A nanobody against a MarR family regulator

A glutamate sits on a strand of the target, a DNA-binding MarR family transcriptional regulator, with the starting nanobody's CDR2 loop gathered around it. A valine, another glutamate and an arginine follow along the strand, and a helix lies alongside.

Target sequence: MKAASRQVQFDELIHAPIRLRICASLAPLQWAEFAQLRDALEVADSVLSKHLKQLSEAGYVEVERFSKGGRSHVRVALTRNGRKAYIGHVAALRAMTDETT

Starting nanobody: QVQLQESGGGLVQPGSSLRLSCAASGFTFLFYEMHWVRQAPGKGPEWVSSISGNSGYINYATSVKGRFSISRDNPSKTLYLQMNSLRPEDSAVYYCAAEDAFKHELEPGQYDYRGQGTQVTVSS

Predicted starting complex, target first:
Amino acid sequence: MKAASRQVQFDELIHAPIRLRICASLAPLQWAEFAQLRDALEVADSVLSKHLKQLSEAGYVEVERFSKGGRSHVRVALTRNGRKAYIGHVAALRAMTDETT
Amino acid sequence: QVQLQESGGGLVQPGSSLRLSCAASGFTFLFYEMHWVRQAPGKGPEWVSSISGNSGYINYATSVKGRFSISRDNPSKTLYLQMNSLRPEDSAVYYCAAEDAFKHELEPGQYDYRGQGTQVTVSS
Repeated sequence: MKAASRQVQFDELIHAPIRLRICASLAPLQWAEFAQLRDALEVADSVLSKHLKQLSEAGYVEVERFSKGGRSHVRVALTRNGRKAYIGHVAALRAMTDETT
Repeated sequence: QVQLQESGGGLVQPGSSLRLSCAASGFTFLFYEMHWVRQAPGKGPEWVSSISGNSGYINYATSVKGRFSISRDNPSKTLYLQMNSLRPEDSAVYYCAAEDAFKHELEPGQYDYRGQGTQVTVSS
């Protein structure tokens, strides 16, 4: 078995509350629909889009339209780099909290 | 202002290859899903291929799958279509098109931007 062999690194972009929740929601999934993610986070469309654009600029997410049942839907996924950065960030947070013991 | 400028079309024999390019400016290229669409005389537009902003999602029409390859270079804001094993039925004007990947409204239909096209003619 391989642990995620990514560098432990605090990521300021991911650490924002909403972006951290976005990454956490996407990490166990191949992808999520935009509307489901928006509803889970309880934010407006424009707020979610803003944070996804920031994550996309860092290369951490993909957003794609696709057809389902004759309707256009939007799906969101962590990229390989986004997943690595998220795992590294969580490890950094764990290391910080262990310092108090 | 937005510009999409296609190039690389031409007249070729069946079985030949061509590489189309589309130079984009005037918008944040990364935030747009890019498409190739073709239109032959007397026919409606036919979607050919699409690619997401970070190239994680790539799709092809069944008629071109295995022969065509889409790619993008975000630093140069350029979209590409490598067309191999060309057939006479691939003859068309090829357009690049852009669609905001982050639009709230999910209406199928018209693209936000489309270029003027480049002619590909495959003569048998």

Every verdict on binding here comes from a computed assessment of a predicted structure, and nothing is measured. Residues are numbered sequentially along each chain, without an antibody numbering scheme.

1. What happens with E to L at position 99 and E to A at position 107, when the binder's E99 forms a salt bridge with target R65 and its E107 only grazes target S72? The calculation favors the pair, and both swaps are kept. L99 still packs against R65, while A107 has no steady partner. Shedding negative charge may suit this acidic stretch, but neither swap is tested alone.

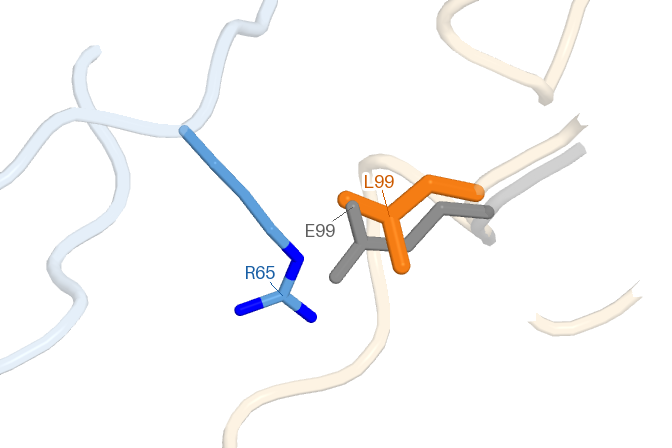
E to L at position 99 beside target R65, with the old side chain gray, the new one orange and target residues blue. In every panel, a dashed line is a polar contact in that particular model; the discussion ignores those that don't recur across predictions.

2. The binder's F102 rests on target L52, K53, S56 and V63, and its H104 brushes target F34, R38 and D45. How do F to H at position 102 and H to R at position 104 fare? This variant is less likely to bind, by the model. H102 adds hydrogen bonds to target S49 and S56, and R104 pairs with D45 but approaches the positive R38. That repulsion, or a more polar ring on hydrophobic surface, may outweigh the gains.

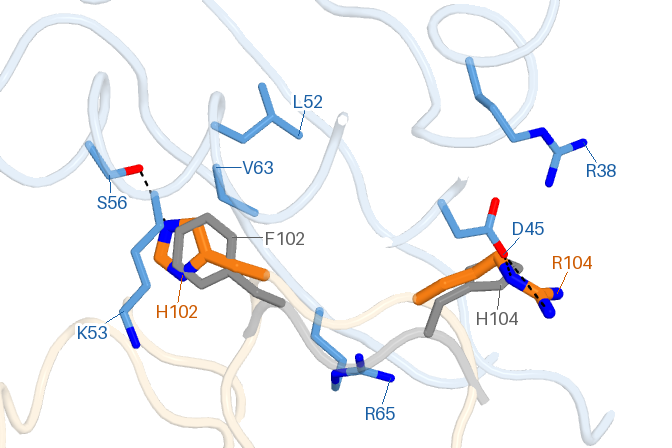
F to H at position 102 and H to R at position 104, with target R38, D45, L52 and V63.

3. What about E to D at position 105 and L to G at position 106, where the old side chains only skim the target around R65, R71 and S72? Together they are expected to help, and both join the best design so far. The new residues remain peripheral, but binder H104 gains a hydrogen bond to target D45, so perhaps CDR3 settles more comfortably.

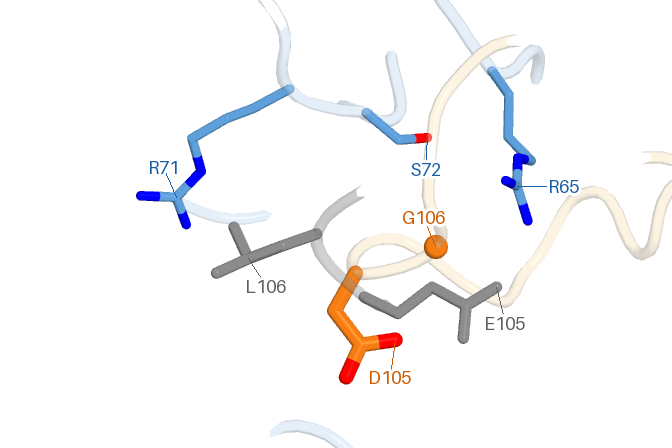
E to D at position 105 and L to G at position 106, with target R65, R71 and S72.

4. Binder N54 hydrogen-bonds to target S56, V61 and E62, and binder P108 lies against target G70 and R71. What follows from N to W at position 54 with P to H at position 108? The calculation strongly disfavors the variant. No reliable pose emerges, so crowding by tryptophan and the loss of proline's rigidity are only guesses at the cause.

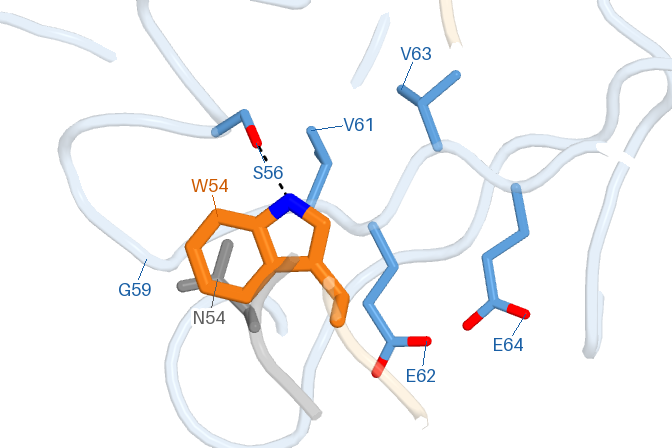
N to W at position 54, with target S56, V61 and E62.

5. How does the interface take A to W at position 101 and K to N at position 103, where alanine touches target V63 and lysine's backbone bonds to target R65? The swaps are expected to reduce affinity sharply. The model cannot place this binder with confidence; possibly tryptophan does not fit the space alanine fills.

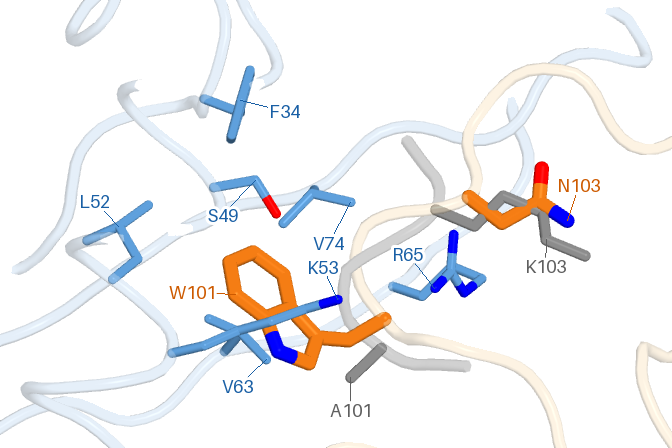
A to W at position 101 and K to N at position 103, with target L52, V63 and R65.

6. Binder F31 packs against target K53 and E57, while binder E33 bonds to the backbone of target R65, close to the like charge of target E64. What do F to D at position 31 and E to N at position 33 bring? By the model, binding becomes much less likely. D31 faces the negative E57, and N33 scarcely reaches target V63 and R65. Trading aromatic packing for repulsion is a plausible cause, though this variant cannot separate the swaps.

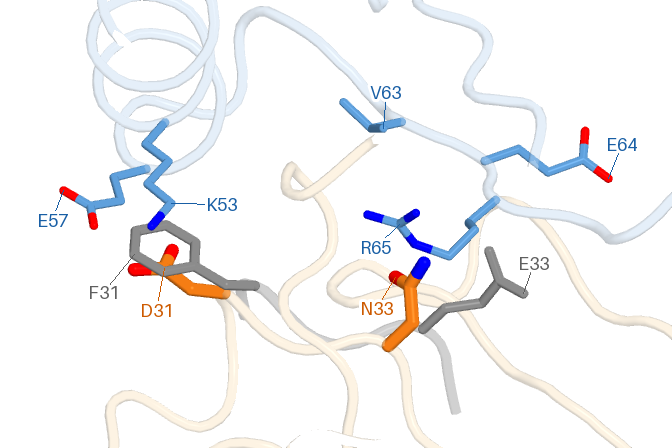
F to D at position 31 and E to N at position 33, with target K53, E57, E64 and R65.

7. The backbone of binder G56 bonds to target E62, and binder H104 sits on target F34, D45 and V74, hydrogen-bonding to D45. Where do G to R at position 56 and H to Y at position 104 lead? They are expected to hurt badly. R56 forms salt bridges with target E62 and E64, but Y104 lacks the bond to D45 and the pose shifts. The new charge pairs may come at the expense of the overall fit.

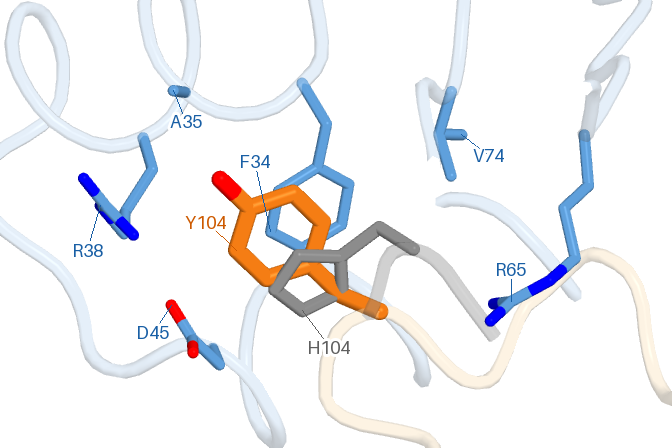
H to Y at position 104, with target F34, D45 and V74.

8. What does N to R at position 54 do alone, given asparagine's hydrogen bonds to target S56, V61 and E62? It is disfavored by the calculation. Arginine reaches target G59 but loses the bonds to the V61 backbone and the S56 side chain, suggesting that the short amide fits this spot better.

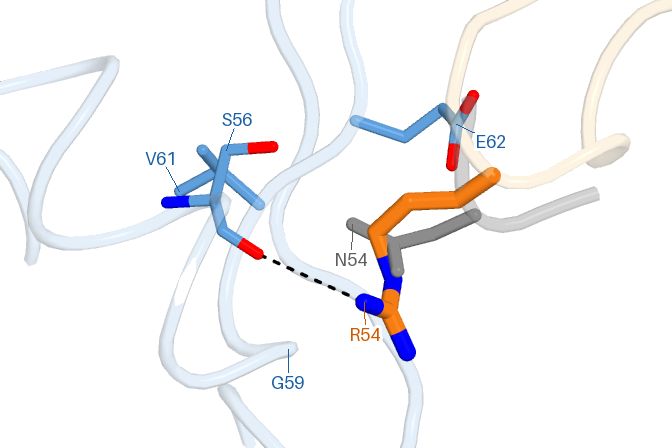
N to R at position 54, with target S56, G59, V61 and E62.

9. And E to N at position 33 by itself, replacing the glutamate that bonds to the backbone of target R65 near target E64? This swap is expected to enhance affinity greatly, and it is carried forward. N33 hydrogen-bonds to the backbones of target V63 and R65 and packs against E64. A neutral amide probably relieves repulsion while matching the strand's backbone, which points to D31 as the liability in variant 6.

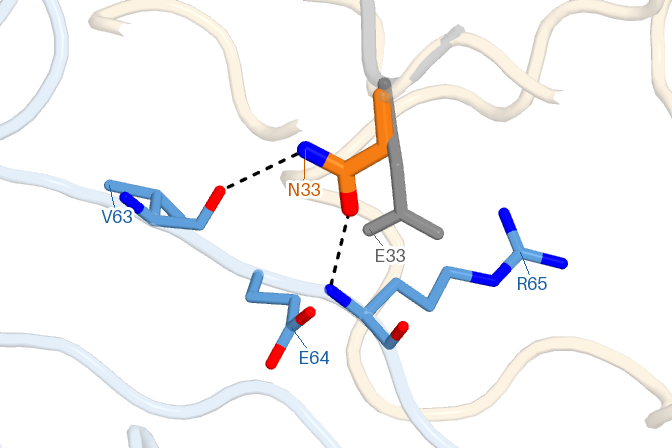
E to N at position 33, with target V63, E64 and R65.

10. Binder F102 covers target L52, K53 and V63, and binder K103 leans on target R65. What comes of F to Y at position 102 with K to E at position 103? The variant is far less likely to bind, by the model. The pose changes, taking Y102 to the target's W31, E33, F66 and K68 and leaving E103 without a lasting contact. Either the added hydroxyl or the reversed charge could unsettle the original arrangement.

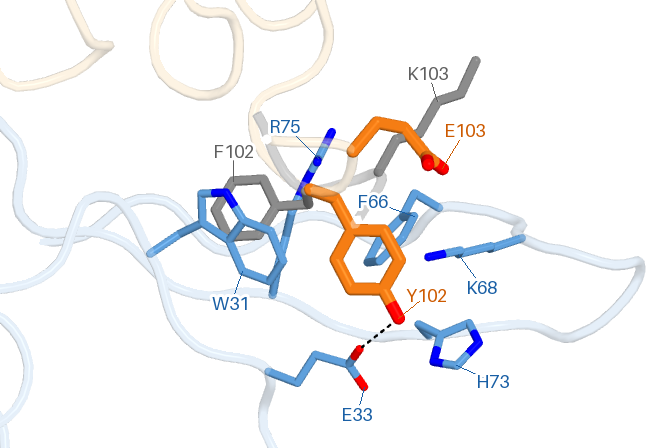
F to Y at position 102 and K to E at position 103, shown in overlay with target W31, E33, F66 and K68.

11. Does N to D at position 33 matter, when aspartate is so close in shape to the asparagine that bonds to target V63 and R65? It is expected to reduce affinity steeply. D33 gains a salt bridge with R65 but gives up the bonds to the strand's backbone, and CDR2 loses hydrogen bonds to target E62. Aspartate's side chain cannot donate a hydrogen bond and restores negative charge near target E64, which likely explains the cost.

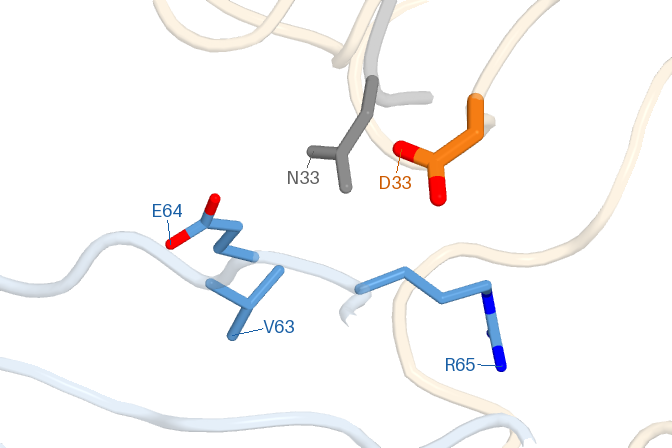
N to D at position 33, with target V63, E64 and R65.

12. With binder L30 against target E57 and binder F102 against target L52, K53 and V63, how do L to K at position 30 and F to Y at position 102 compare? They are heavily disfavored by the calculation. There is no trustworthy pose from which to read contacts. Tyrosine is shared with variant 10, making it a suspect without isolating it.

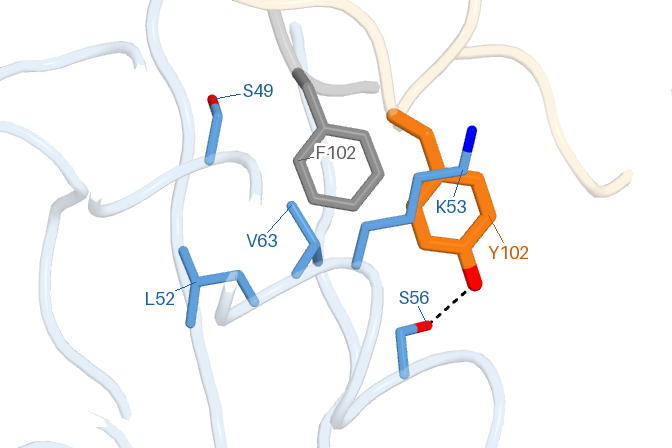
F to Y at position 102, with target L52, K53 and V63.

13. What of F to L at position 31, where the ring spans target K53 and E57? The swap is expected to hurt. Leucine keeps the contact with K53 but not E57, so the broader aromatic face seems to cover these long side chains better.

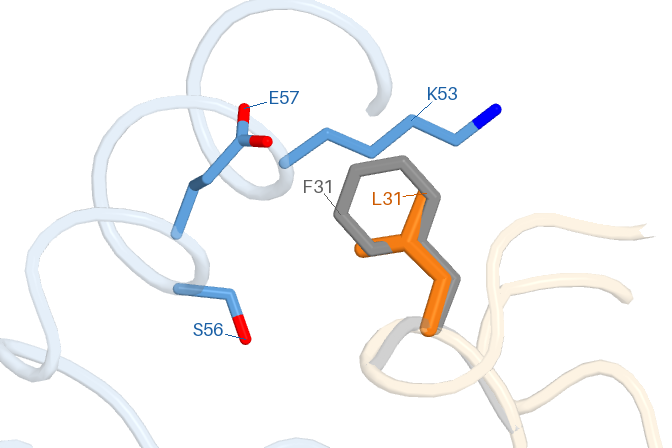
F to L at position 31, with target K53, S56 and E57.

14. Binder F31 lies across target K53 and E57, and binder N54 links target S56, V61 and E62. What if F to D at position 31 is combined with N to R at position 54? The model makes binding much less likely. D31 again sits near the like charge of E57, while R54 bonds to that residue's backbone but loses V61. Repulsion and lost packing probably add to the cost seen for arginine alone.

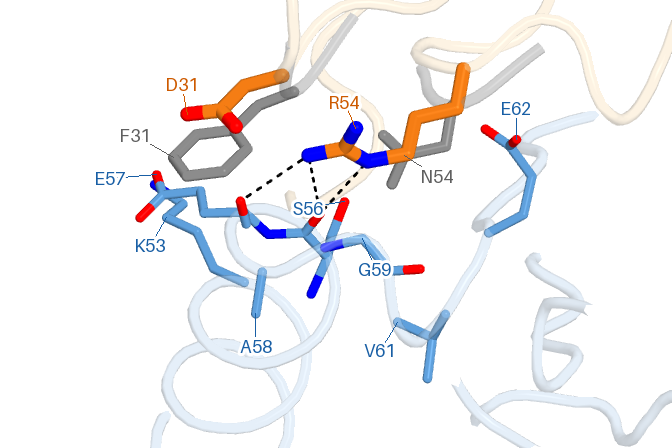
F to D at position 31 and N to R at position 54, with target K53, E57, V61 and E62.

15. How does L to Q at position 30 turn out, given that leucine simply packs against target E57? The calculation disfavors it by a wide margin. Glutamine keeps that packing and adds hydrogen bonds to the backbones of target S56 and E57, so the contacts do not explain the result.

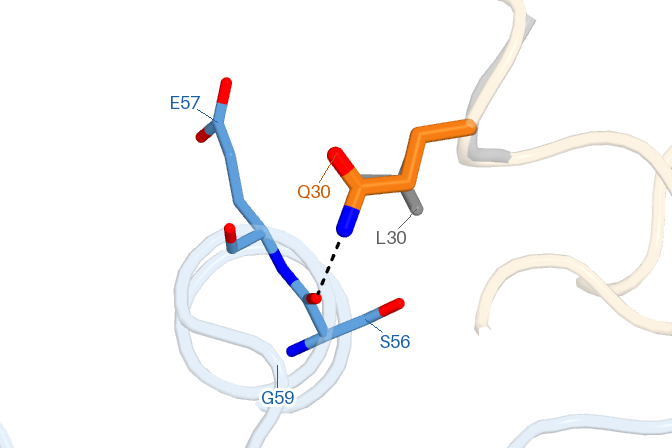
L to Q at position 30, with target S56, E57 and G59.

16. Binder D100 bonds to target R65 through its backbone, so what does D to Q at position 100 change? A large reduction in affinity is expected. The prediction settles on no dependable pose. Aspartate may help shape CDR3 or attract target K53, its salt-bridge partner in some other variants.

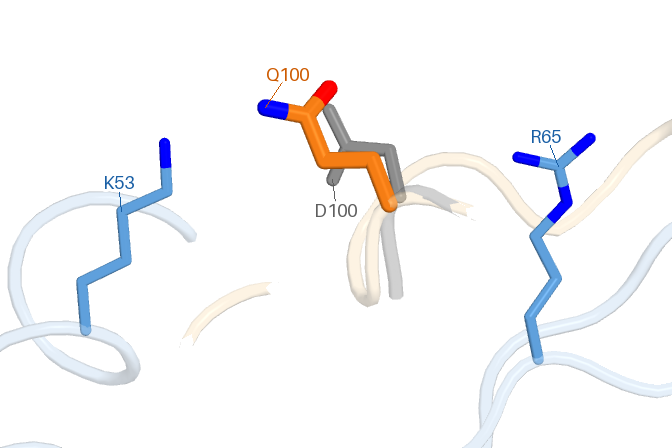
D to Q at position 100, laid onto the earlier design's pose, with target K53 and R65.

17. Binder H104 packs among target F34, D45 and V74 and bonds to D45, while binder G106 hardly meets target R65 and S72. What results from H to Y at position 104 and G to L at position 106? The pair is less likely to bind, by the model. Y104 keeps the packing without the hydrogen bond, and L106 touches target R71. The missing bond or the loss of glycine's flexibility could be responsible.

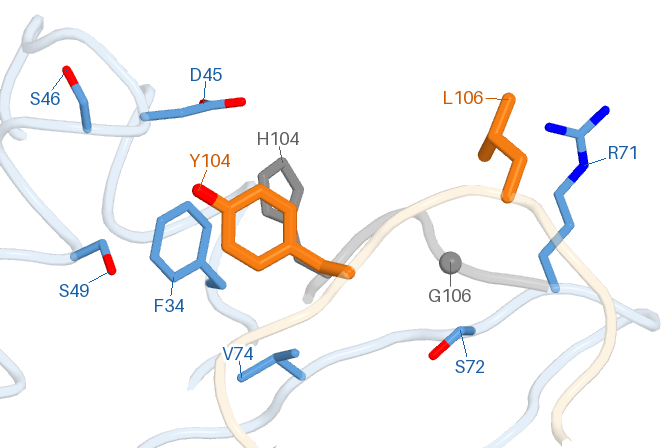
H to Y at position 104 and G to L at position 106, with target F34, D45, R71 and V74.

18. What is the effect of G to Y at position 56, where glycine's backbone bonds to target E62? The swap is expected to reduce affinity. Tyrosine keeps that bond, packs against target E62, A77 and T79, and bonds to the backbone of target L78. These contacts do not account for the loss; the loop may prefer a shape that glycine adopts more easily.

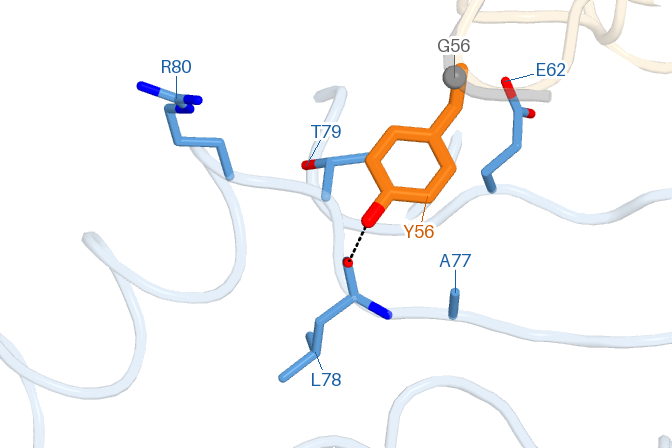
G to Y at position 56, with target E62, A77, L78 and T79.

The best design overall is variant 9, which the calculation strongly favors over the start. It differs from the start in carrying N33, L99, D105, G106 and A107, and its interface is predicted with confidence.

Final nanobody: QVQLQESGGGLVQPGSSLRLSCAASGFTFLFYNMHWVRQAPGKGPEWVSSISGNSGYINYATSVKGRFSISRDNPSKTLYLQMNSLRPEDSAVYYCAALDAFKHDGAPGQYDYRGQGTQVTVSS

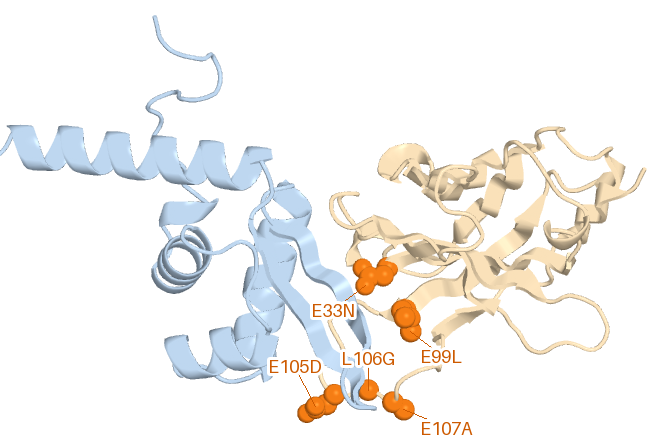
The whole final complex, with the target pale blue, the binder pale orange and side chains that differ from the start as orange spheres.

Against this target, the predictions favor a binder that meets the strand from V61 to R65 with compact, neutral hydrogen-bonding groups. The clearest preference is for asparagine at binder position 33, over either acidic residue. In CDR2 they favor asparagine at 54 and glycine at 56, within a loop whose S52, S55, Y57 and N59 also engage target E62 or E64.

On the helix side, they favor leucine at binder position 30 and phenylalanine at 31. In CDR3 they favor aspartate at 100 and, on the evidence of paired swaps only, alanine at 101, phenylalanine at 102 over target L52 and V63, histidine at 104 beside target D45, and glycine at 106. They argue against negative charge at binder positions 31 and 33, bulk at 54 and 56, and more polar side chains at 30 and 102, even when the swap offers an extra salt bridge or hydrogen bond.